The target is the YozE SAM-like domain-containing protein from Listeria weihenstephanensis.

Target sequence: MFQFVLEFLTAFIDVAPFGDSKEKRAKRMVVKLSKESWFASYYDQPAYKTVLYHDKTMRDKLSSYKFVNNLYQKENCRRDFLAYWDEIASH

Starting nanobody, numbered sequentially along the chain: EVQLQASGGGLVQAGGSLRLSCAASRSLKKILAMGWYRQAPGKQRELVASITRKGVIIYPDSVKGRFAISRDNAENTVYLQMNSLKPEDTAVYYCNTRVGPDTDFWGQGTQVTVSS

Computed backbone of the complex, before any changes:
């Protein structure tokens, strides 16, 4: 309980004294993104879910708040992201 | 070499419709996404519509509700149905096929001109 409250209070600060791990941030971003049908339609497939958690580039992308914001704001970014995800899931 | 052939452009009055088509000159083994871009004189090329291999469709707000992208299940042809056309839709329209993370093929473009 205290950990959730502290993380929430520091959500507006670029430098958090309590610092998130890349894995923790990526998991939190996946929860947010899973509300979008375009993301869920990939994530709900086992091969796509598996590579998302095991690919370093995916973890780096999804742990970046700027990158995730661009997925919402920039259609080219979303297209590129889905193409990359499809590429790594197909190998 | 693969070439993308875009057709269906032309002159139309505002409120009218056009259908663009784009076909590859030969079969492609891997297509990650297909789409349409447009470029008006003095402006940057912008995404108009995309459909991914898994069927996710992406539109910018400027065309949402007016344009519809589709593809043939034979998978080398993509279409753009453009309805309720406005003068600001005037541009050269390019089709694009993404076959790798950084690998695209581009068509030569087809002119769409919407008169008021």
């Amino acid at each position: 309980m205290f950990q959730f409250v502290l993380e929430f209070l520091t959500a507006f600060i670029d430098v958090a004294p309590f610092g998130d791990s890349k894995e923790k941030r990526a998991k939190r971003m996946v929860v947010k993104l899973s509300k979008e049908s375009w993301f869920a339609s990939y994530y709900d497939q086992p091969a796509y879910k598996t590579v998302l958690y095991h690919d370093k580039t995916m973890r780096d992308k999804l742990s970046s708040y700027k990158f995730v914001n661009n997925l919402y704001q920039k259609e080219n970014c979303r297209r590129d992201f889905l193409a990359y995800w499809d590429e790594i899931a197909s190998h | 070499e693969v070439q993308l052939q875009a057709s269906g452009g032309g002159l139309v009055q505002a409120g009218g419709s056009l259908r663009l088509s784009c076909a590859a000159s030969r079969s492609l083994k891997k297509i990650l996404a297909m789409g349409w871009y447009r470029q008006a004189p003095g402006k940057q090329r912008e995404l108009v519509a995309s459909i991914t291999r898994k069927g996710v469709i992406i539109y910018p707000d400027s065309v949402k509700g007016r344009f519809a992208i589709s593809r043939d299940n034979a998978e080398n042809t993509v279409y753009l149905q453009m309805n309720s056309l406005k003068p600001e839709d005037t541009a050269v329209y390019y089709c694009n096929t993404r076959v790798g993370p950084d690998t695209d093929f581009w068509g030569q473009g087809t002119q769409v001109t919407v008169s008021s």

All structures here are computed rather than measured, so read every effect on binding as a prediction.

Problem: How does the mutation A33F, in the binder's CDR1, affect the starting design?

Solution: It is predicted to be severely damaging. A33 rests against the target's R79, and with phenylalanine the model cannot place the binder reliably. The ring probably needs more room than this spot offers. The starting sequence remains the working design.

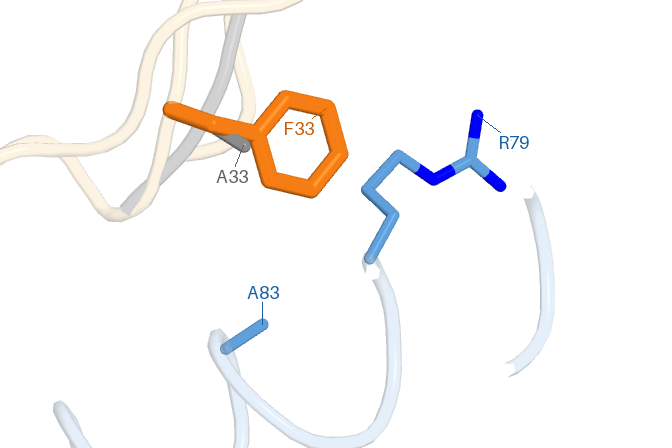
A33F is shown with target residues R79 and A83, with the old side chain gray, the new one orange and the target's residues blue. These views use one predicted model apiece and draw its polar contacts as dashes; a bond that most other predictions lack is treated as absent in the text.

Problem: What follows from reversing a charge in CDR1 with K30E?

Solution: Predicted binding is reduced. K30 forms a salt bridge with the target's E87, whereas glutamate, which shares the charge of E87, finds no lasting partner. The binder's R53 also loses its hydrogen bond to target Y48 and its packing against target D86. K30 stays.

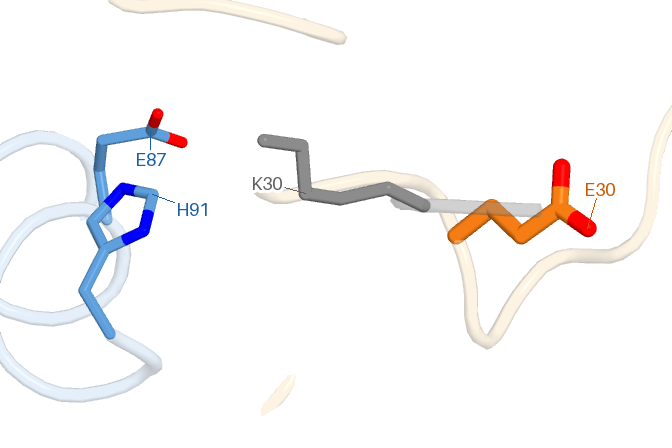
K30E is shown with target residues E87 and H91.

Problem: How does a neutral side chain fare at the same position, in K30S?

Solution: This variant also ranks lower than the working design. Serine makes no stable contact, and packing is lost between binder R53 and target D86 and between binder R98 and target A83. Since neutral and acidic replacements both fall short, the missing salt bridge to the target's E87 is the likely shared cause. The mutation is dropped.

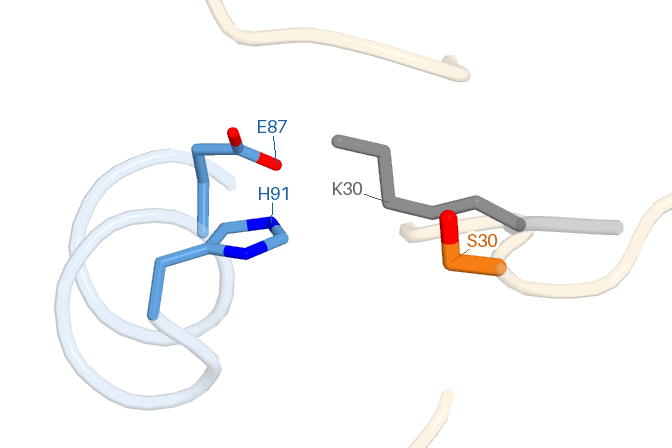
K30S is shown with target residues E87 and H91.

Problem: What does S50G do in the binder's CDR2?

Solution: It is expected to hurt badly. S50 both lies against the target's R79 and hydrogen-bonds to it. Glycine has no side chain for either job, which may be why the modeled complex becomes uncertain. S50 is retained.

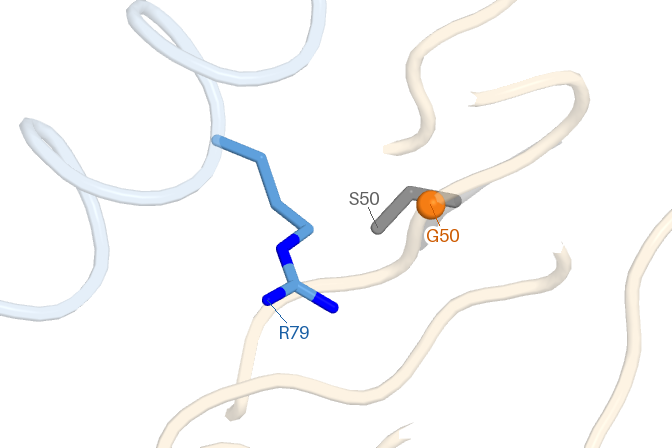
S50G is shown with target residue R79.

Problem: What about a longer side chain there, with S50M?

Solution: Predicted binding is again sharply reduced, and no dependable binding arrangement emerges. Methionine lacks the hydroxyl that serine offers the target's R79 and takes up much more space. Taken with the glycine result, this suggests a need for a small polar group. The working design is unchanged.

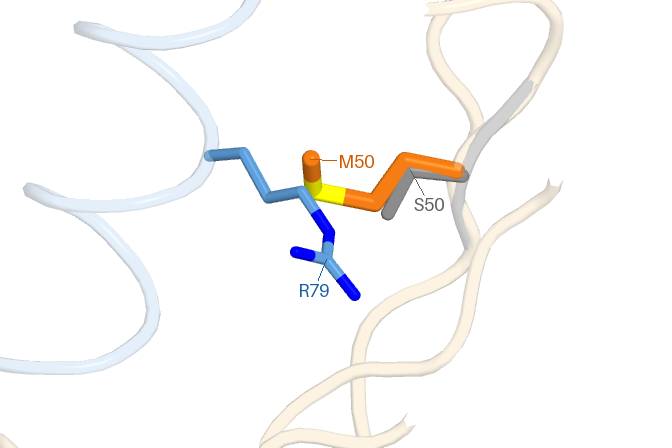
S50M, laid onto the earlier design's pose, is shown with target residue R79.

Problem: How does R53V, also in CDR2, compare with the working design?

Solution: It ranks far lower. R53 hydrogen-bonds to the target's Y48 and forms a salt bridge with its D86. Valine still touches D86 but can make neither polar interaction, which probably accounts for much of the drop. The binder's L32 and A33 also part from target D86 and R79, respectively, while its L47 gains contact with R79 and its D61 nears the like-charged target E75. R53 stays.

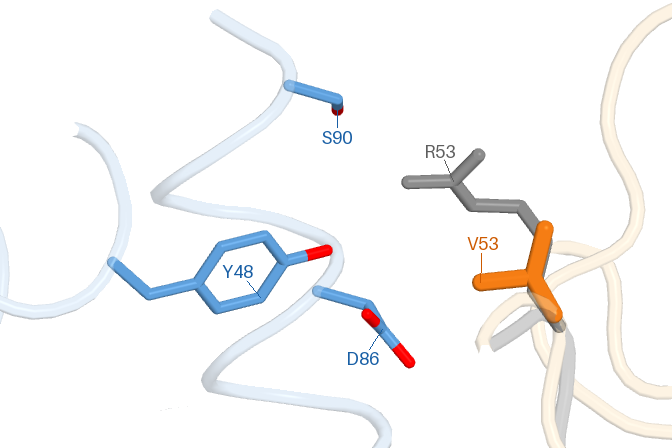
R53V is shown with target residues Y48, D86 and S90.

Problem: What happens when I58V in CDR2 is combined with P101A in CDR3?

Solution: The pair is predicted to impair binding greatly. In the working design, I58 lies across the target's E75, R78 and R79, and P101 meets its Y84 and E87. Both mutations trim nonpolar surface, and the model no longer settles on a clear complex. This step alone cannot assign the loss to either, and neither is carried forward.

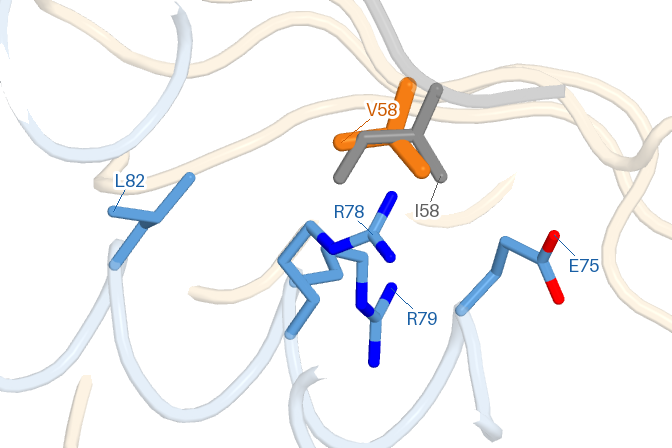
I58V is shown with target residues E75, R78, R79 and L82.

Problem: What is the effect of adding a hydroxyl in CDR1 with A33S?

Solution: The mutation is expected to hurt. S33 hydrogen-bonds to the target's R79, where alanine simply packed, but the binder's S50 loses its own bond to R79 and its R53 loses the bond to target Y48. Binder L47 and P60 gain contact with target R79 and E75, respectively, and binder D61 approaches the like-charged E75. The new bond seems to come at the expense of existing ones, so A33 is kept.

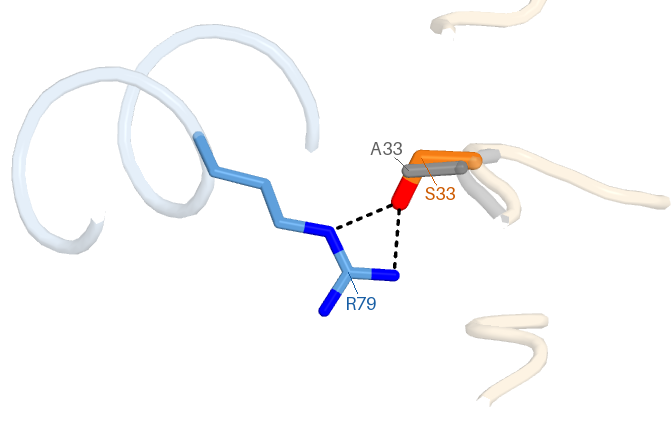
A33S is shown with target residue R79.

Problem: How does the binder respond to K54Y in CDR2?

Solution: The change is predicted to be highly damaging. K54 lays its long side chain against the target's Y42 and Y48 and hydrogen-bonds to Q45, in a target loop. With tyrosine, the binder's placement becomes unreliable. A broad, rigid ring may fit poorly where a flexible chain sat. The mutation is discarded.

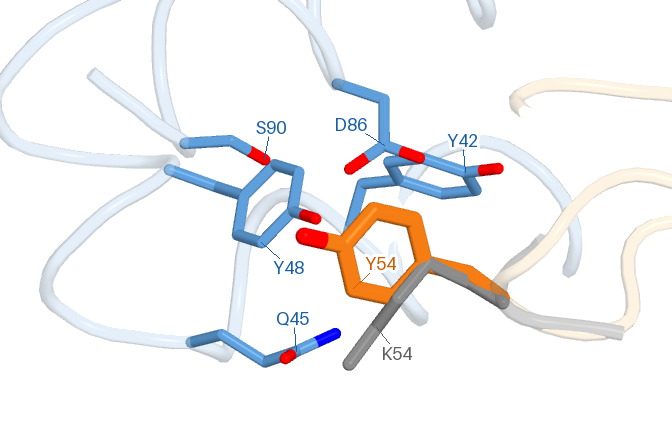
K54Y, laid onto the earlier design's pose, is shown with target residues Y42, Q45, Y48, D86 and S90.

Problem: What do L32M and G35A do together in CDR1?

Solution: They rank far below the working design. L32 sits against the target's A83 and D86, while G35 only grazes its R79. The variant yields no trustworthy complex. Methionine may fit less well than leucine, or the added methyl at position 35 may crowd R79, but the effects cannot be separated. Neither is kept.

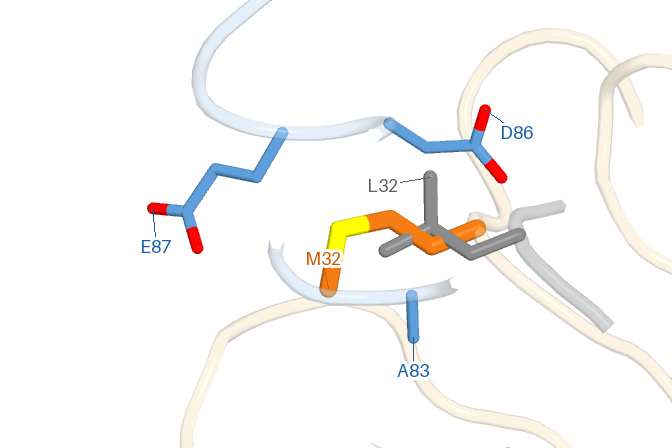
L32M is shown with target residues A83, D86 and E87.

Problem: What comes of pairing L32I in CDR1 with V56L in CDR2?

Solution: Predicted binding is greatly reduced, and the model is unsure how the proteins meet. L32 originally covers the target's A83 and D86, and V56 nestles among its W38, Y42 and L82. Both replacements remain hydrophobic, so shape or size is the likely issue, at either site or both. L32 and V56 stay.

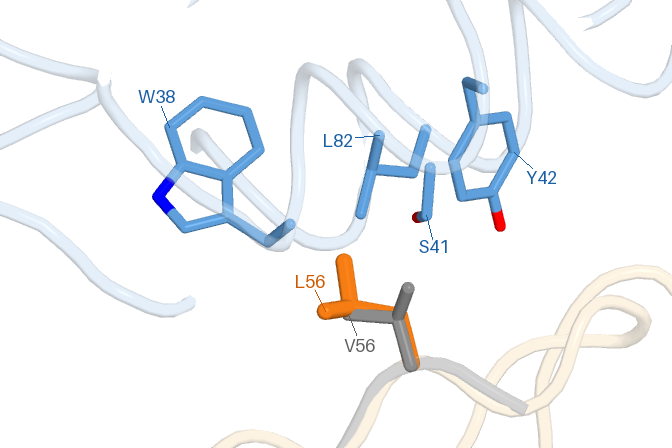
V56L, laid onto the earlier design's pose, is shown with target residues W38, S41, Y42 and L82.

Problem: How does G100S, in the binder's CDR3, fare?

Solution: It is expected to help. Neither glycine nor serine holds a contact with the target, and elsewhere the binder's R53 merely stops packing against target D86, so the contacts do not explain the gain. Serine may restrain the loop in a useful shape. G100S enters the working design.

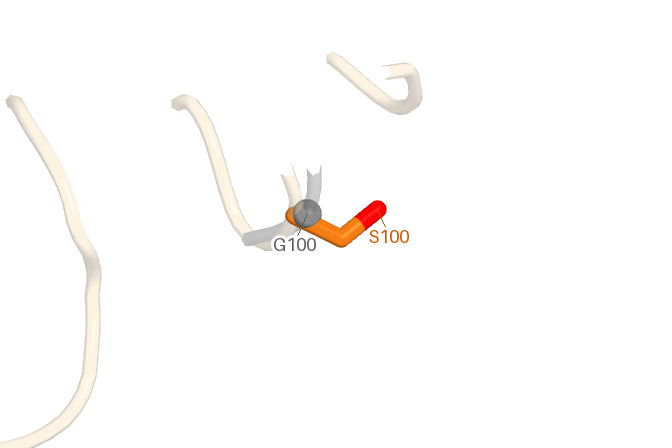
G100S is shown, with no target residue near enough to be drawn.

Problem: With S100 in place, what does P101A do on its own?

Solution: Predicted binding is improved. Proline lies against the target's Y84 and E87. Alanine keeps the Y84 contact and forms a backbone hydrogen bond to E87, plausibly because it has the amide hydrogen that proline lacks. Binder R98 loses contact with target A83, but P101A is carried forward. The result casts suspicion on I58V in the earlier pair, although that step had glycine at position 100.

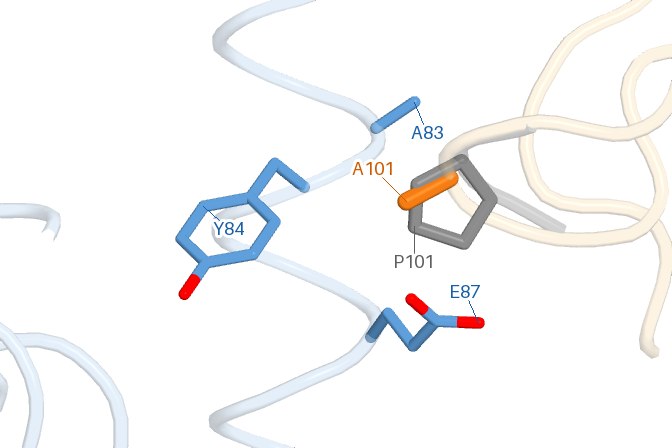
P101A is shown with target residues A83, Y84 and E87.

Problem: What happens when an amide side chain in CDR3 is lengthened by N96Q?

Solution: The variant ranks lower than the working design. Glutamine hydrogen-bonds to the target's R79 just as asparagine does. Binder R98 regains target A83, but binder A101 loses target Y84. The extra length may nudge the loop out of position even though the bond survives. N96 is retained.

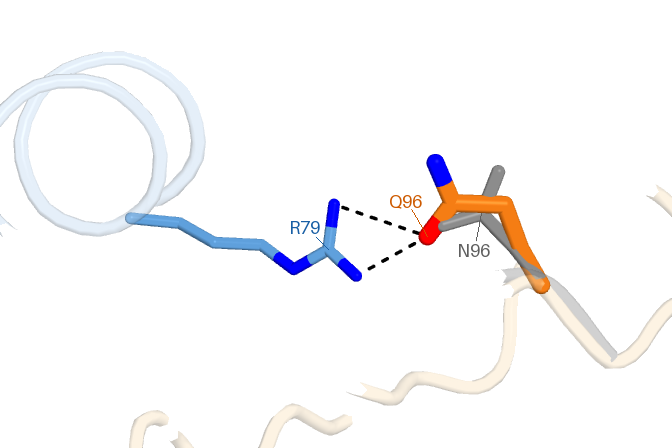
N96Q is shown with target residue R79.

Problem: How does the combination of K54L in CDR2 and S100R in CDR3 perform?

Solution: It is predicted to be advantageous. L54 gives up lysine's hydrogen bond to the target's Q45 but still lies against its Y42 and Y48, whose rings suit a nonpolar neighbor. R100, like serine, only brushes the target's E87, though its positive charge may suit that acidic surface. Binder A101 gains packing with E87, and binder D61 comes near the like-charged target E75. Neither mutation can be credited alone, and both join the working design.

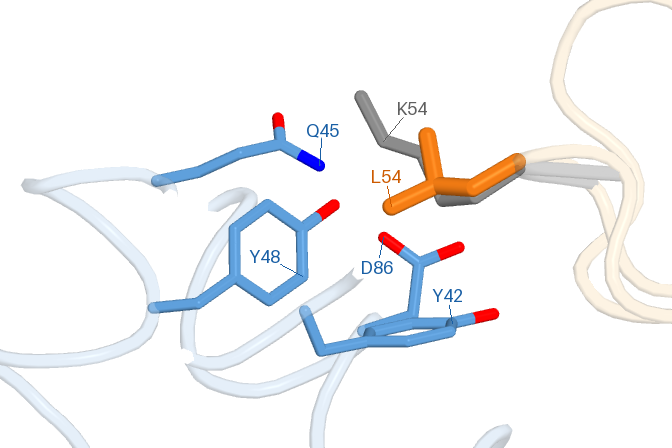
K54L is shown with target residues Y42, Q45, Y48 and D86.

Problem: What is the result of making T52N and V56S together in CDR2?

Solution: They are expected to hurt substantially. N52 preserves threonine's hydrogen bond to the target's Y42 but loses its contact with L82. S56 still touches Y42, but no longer reaches the target's W38 or L82. Binder A33 and L47 also separate from target R79 and N76, respectively. Uncovering the hydrophobic patch is the probable cost, though each mutation's share is unknown. Both are dropped.

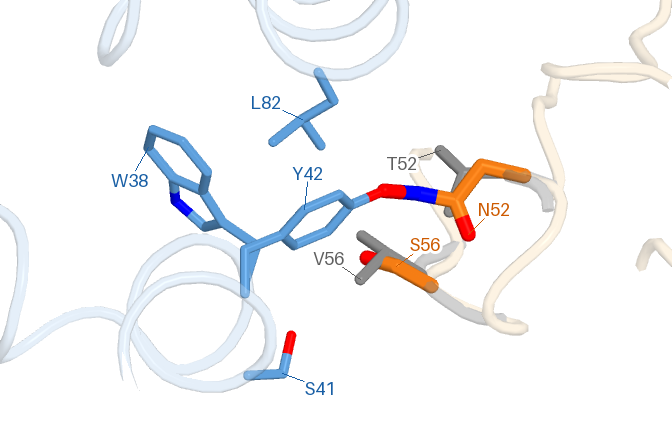
V56S and T52N are shown with target residues W38, S41, Y42 and L82.

Problem: What does an acidic side chain do in CDR2, with S50E?

Solution: It is predicted to impair binding severely. Glutamate stays against the target's R79 and replaces serine's hydrogen bond with a salt bridge. However, binder A33 loses contact with R79, and in the framework, Y37 loses its hydrogen bond to target N76 and L47 leaves target E75. The longer side chain apparently disturbs its neighbors more than the charge pair can repay. S50 stays.

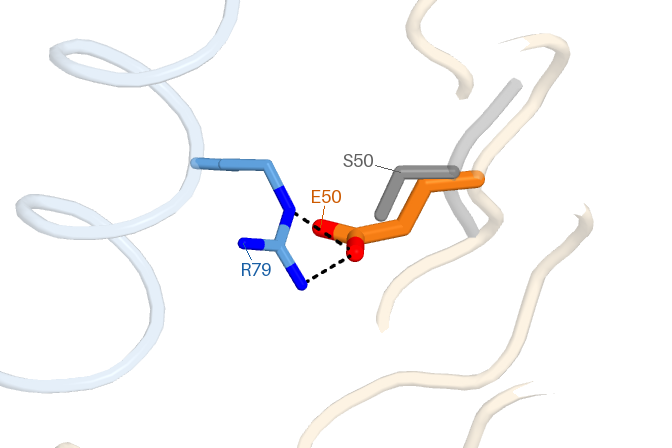
S50E is shown with target residue R79.

The best design overall carries K54L, G100R (by way of serine) and P101A. It ranks far higher than the start, and its interface is predicted with confidence.

Final sequence: EVQLQASGGGLVQAGGSLRLSCAASRSLKKILAMGWYRQAPGKQRELVASITRLGVIIYPDSVKGRFAISRDNAENTVYLQMNSLKPEDTAVYYCNTRVRADTDFWGQGTQVTVSS

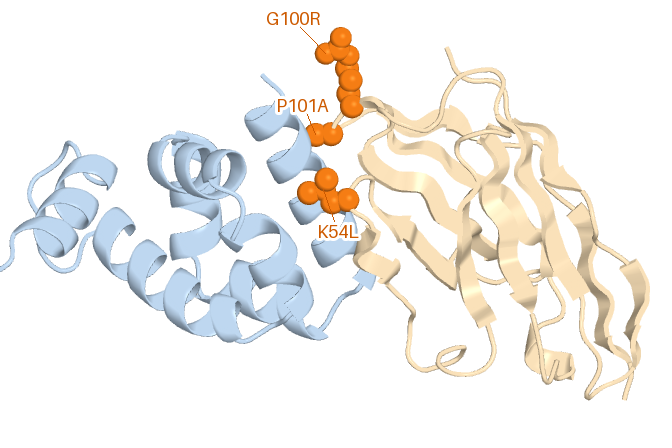
The whole final complex is shown with the target pale blue, the binder pale orange and the side chains that differ from the start as orange spheres.

The predictions favor a binder built closely around the target's helical residue R79. The binder's Y37, S50 and N96 hydrogen-bond to it, while A33, L47 and I58 lie against it. Keep alanine at 33, a small hydroxyl at 50 and the shorter amide at 96. Avoid bulk here, even when it brings a salt bridge.

For the target's W38, Y42, Y48 and L82, the predictions favor modestly sized side chains with nonpolar surface: the binder's T52, which also hydrogen-bonds to Y42, along with L54 and V56. Avoid tyrosine at 54. The evidence for keeping T52, V56, L32 and I58 comes from paired mutations and is less specific.

The target's acidic residues favor positive partners, with binder R53 pairing with D86 and binder R98 with D80. Lysine at binder position 30 ranks above glutamate and serine, although its salt bridge to target E87 is not among the final contacts. Beside the target's Y84 and E87, the predictions favor alanine at binder position 101, with its backbone free to hydrogen-bond, and serine or arginine rather than glycine at 100.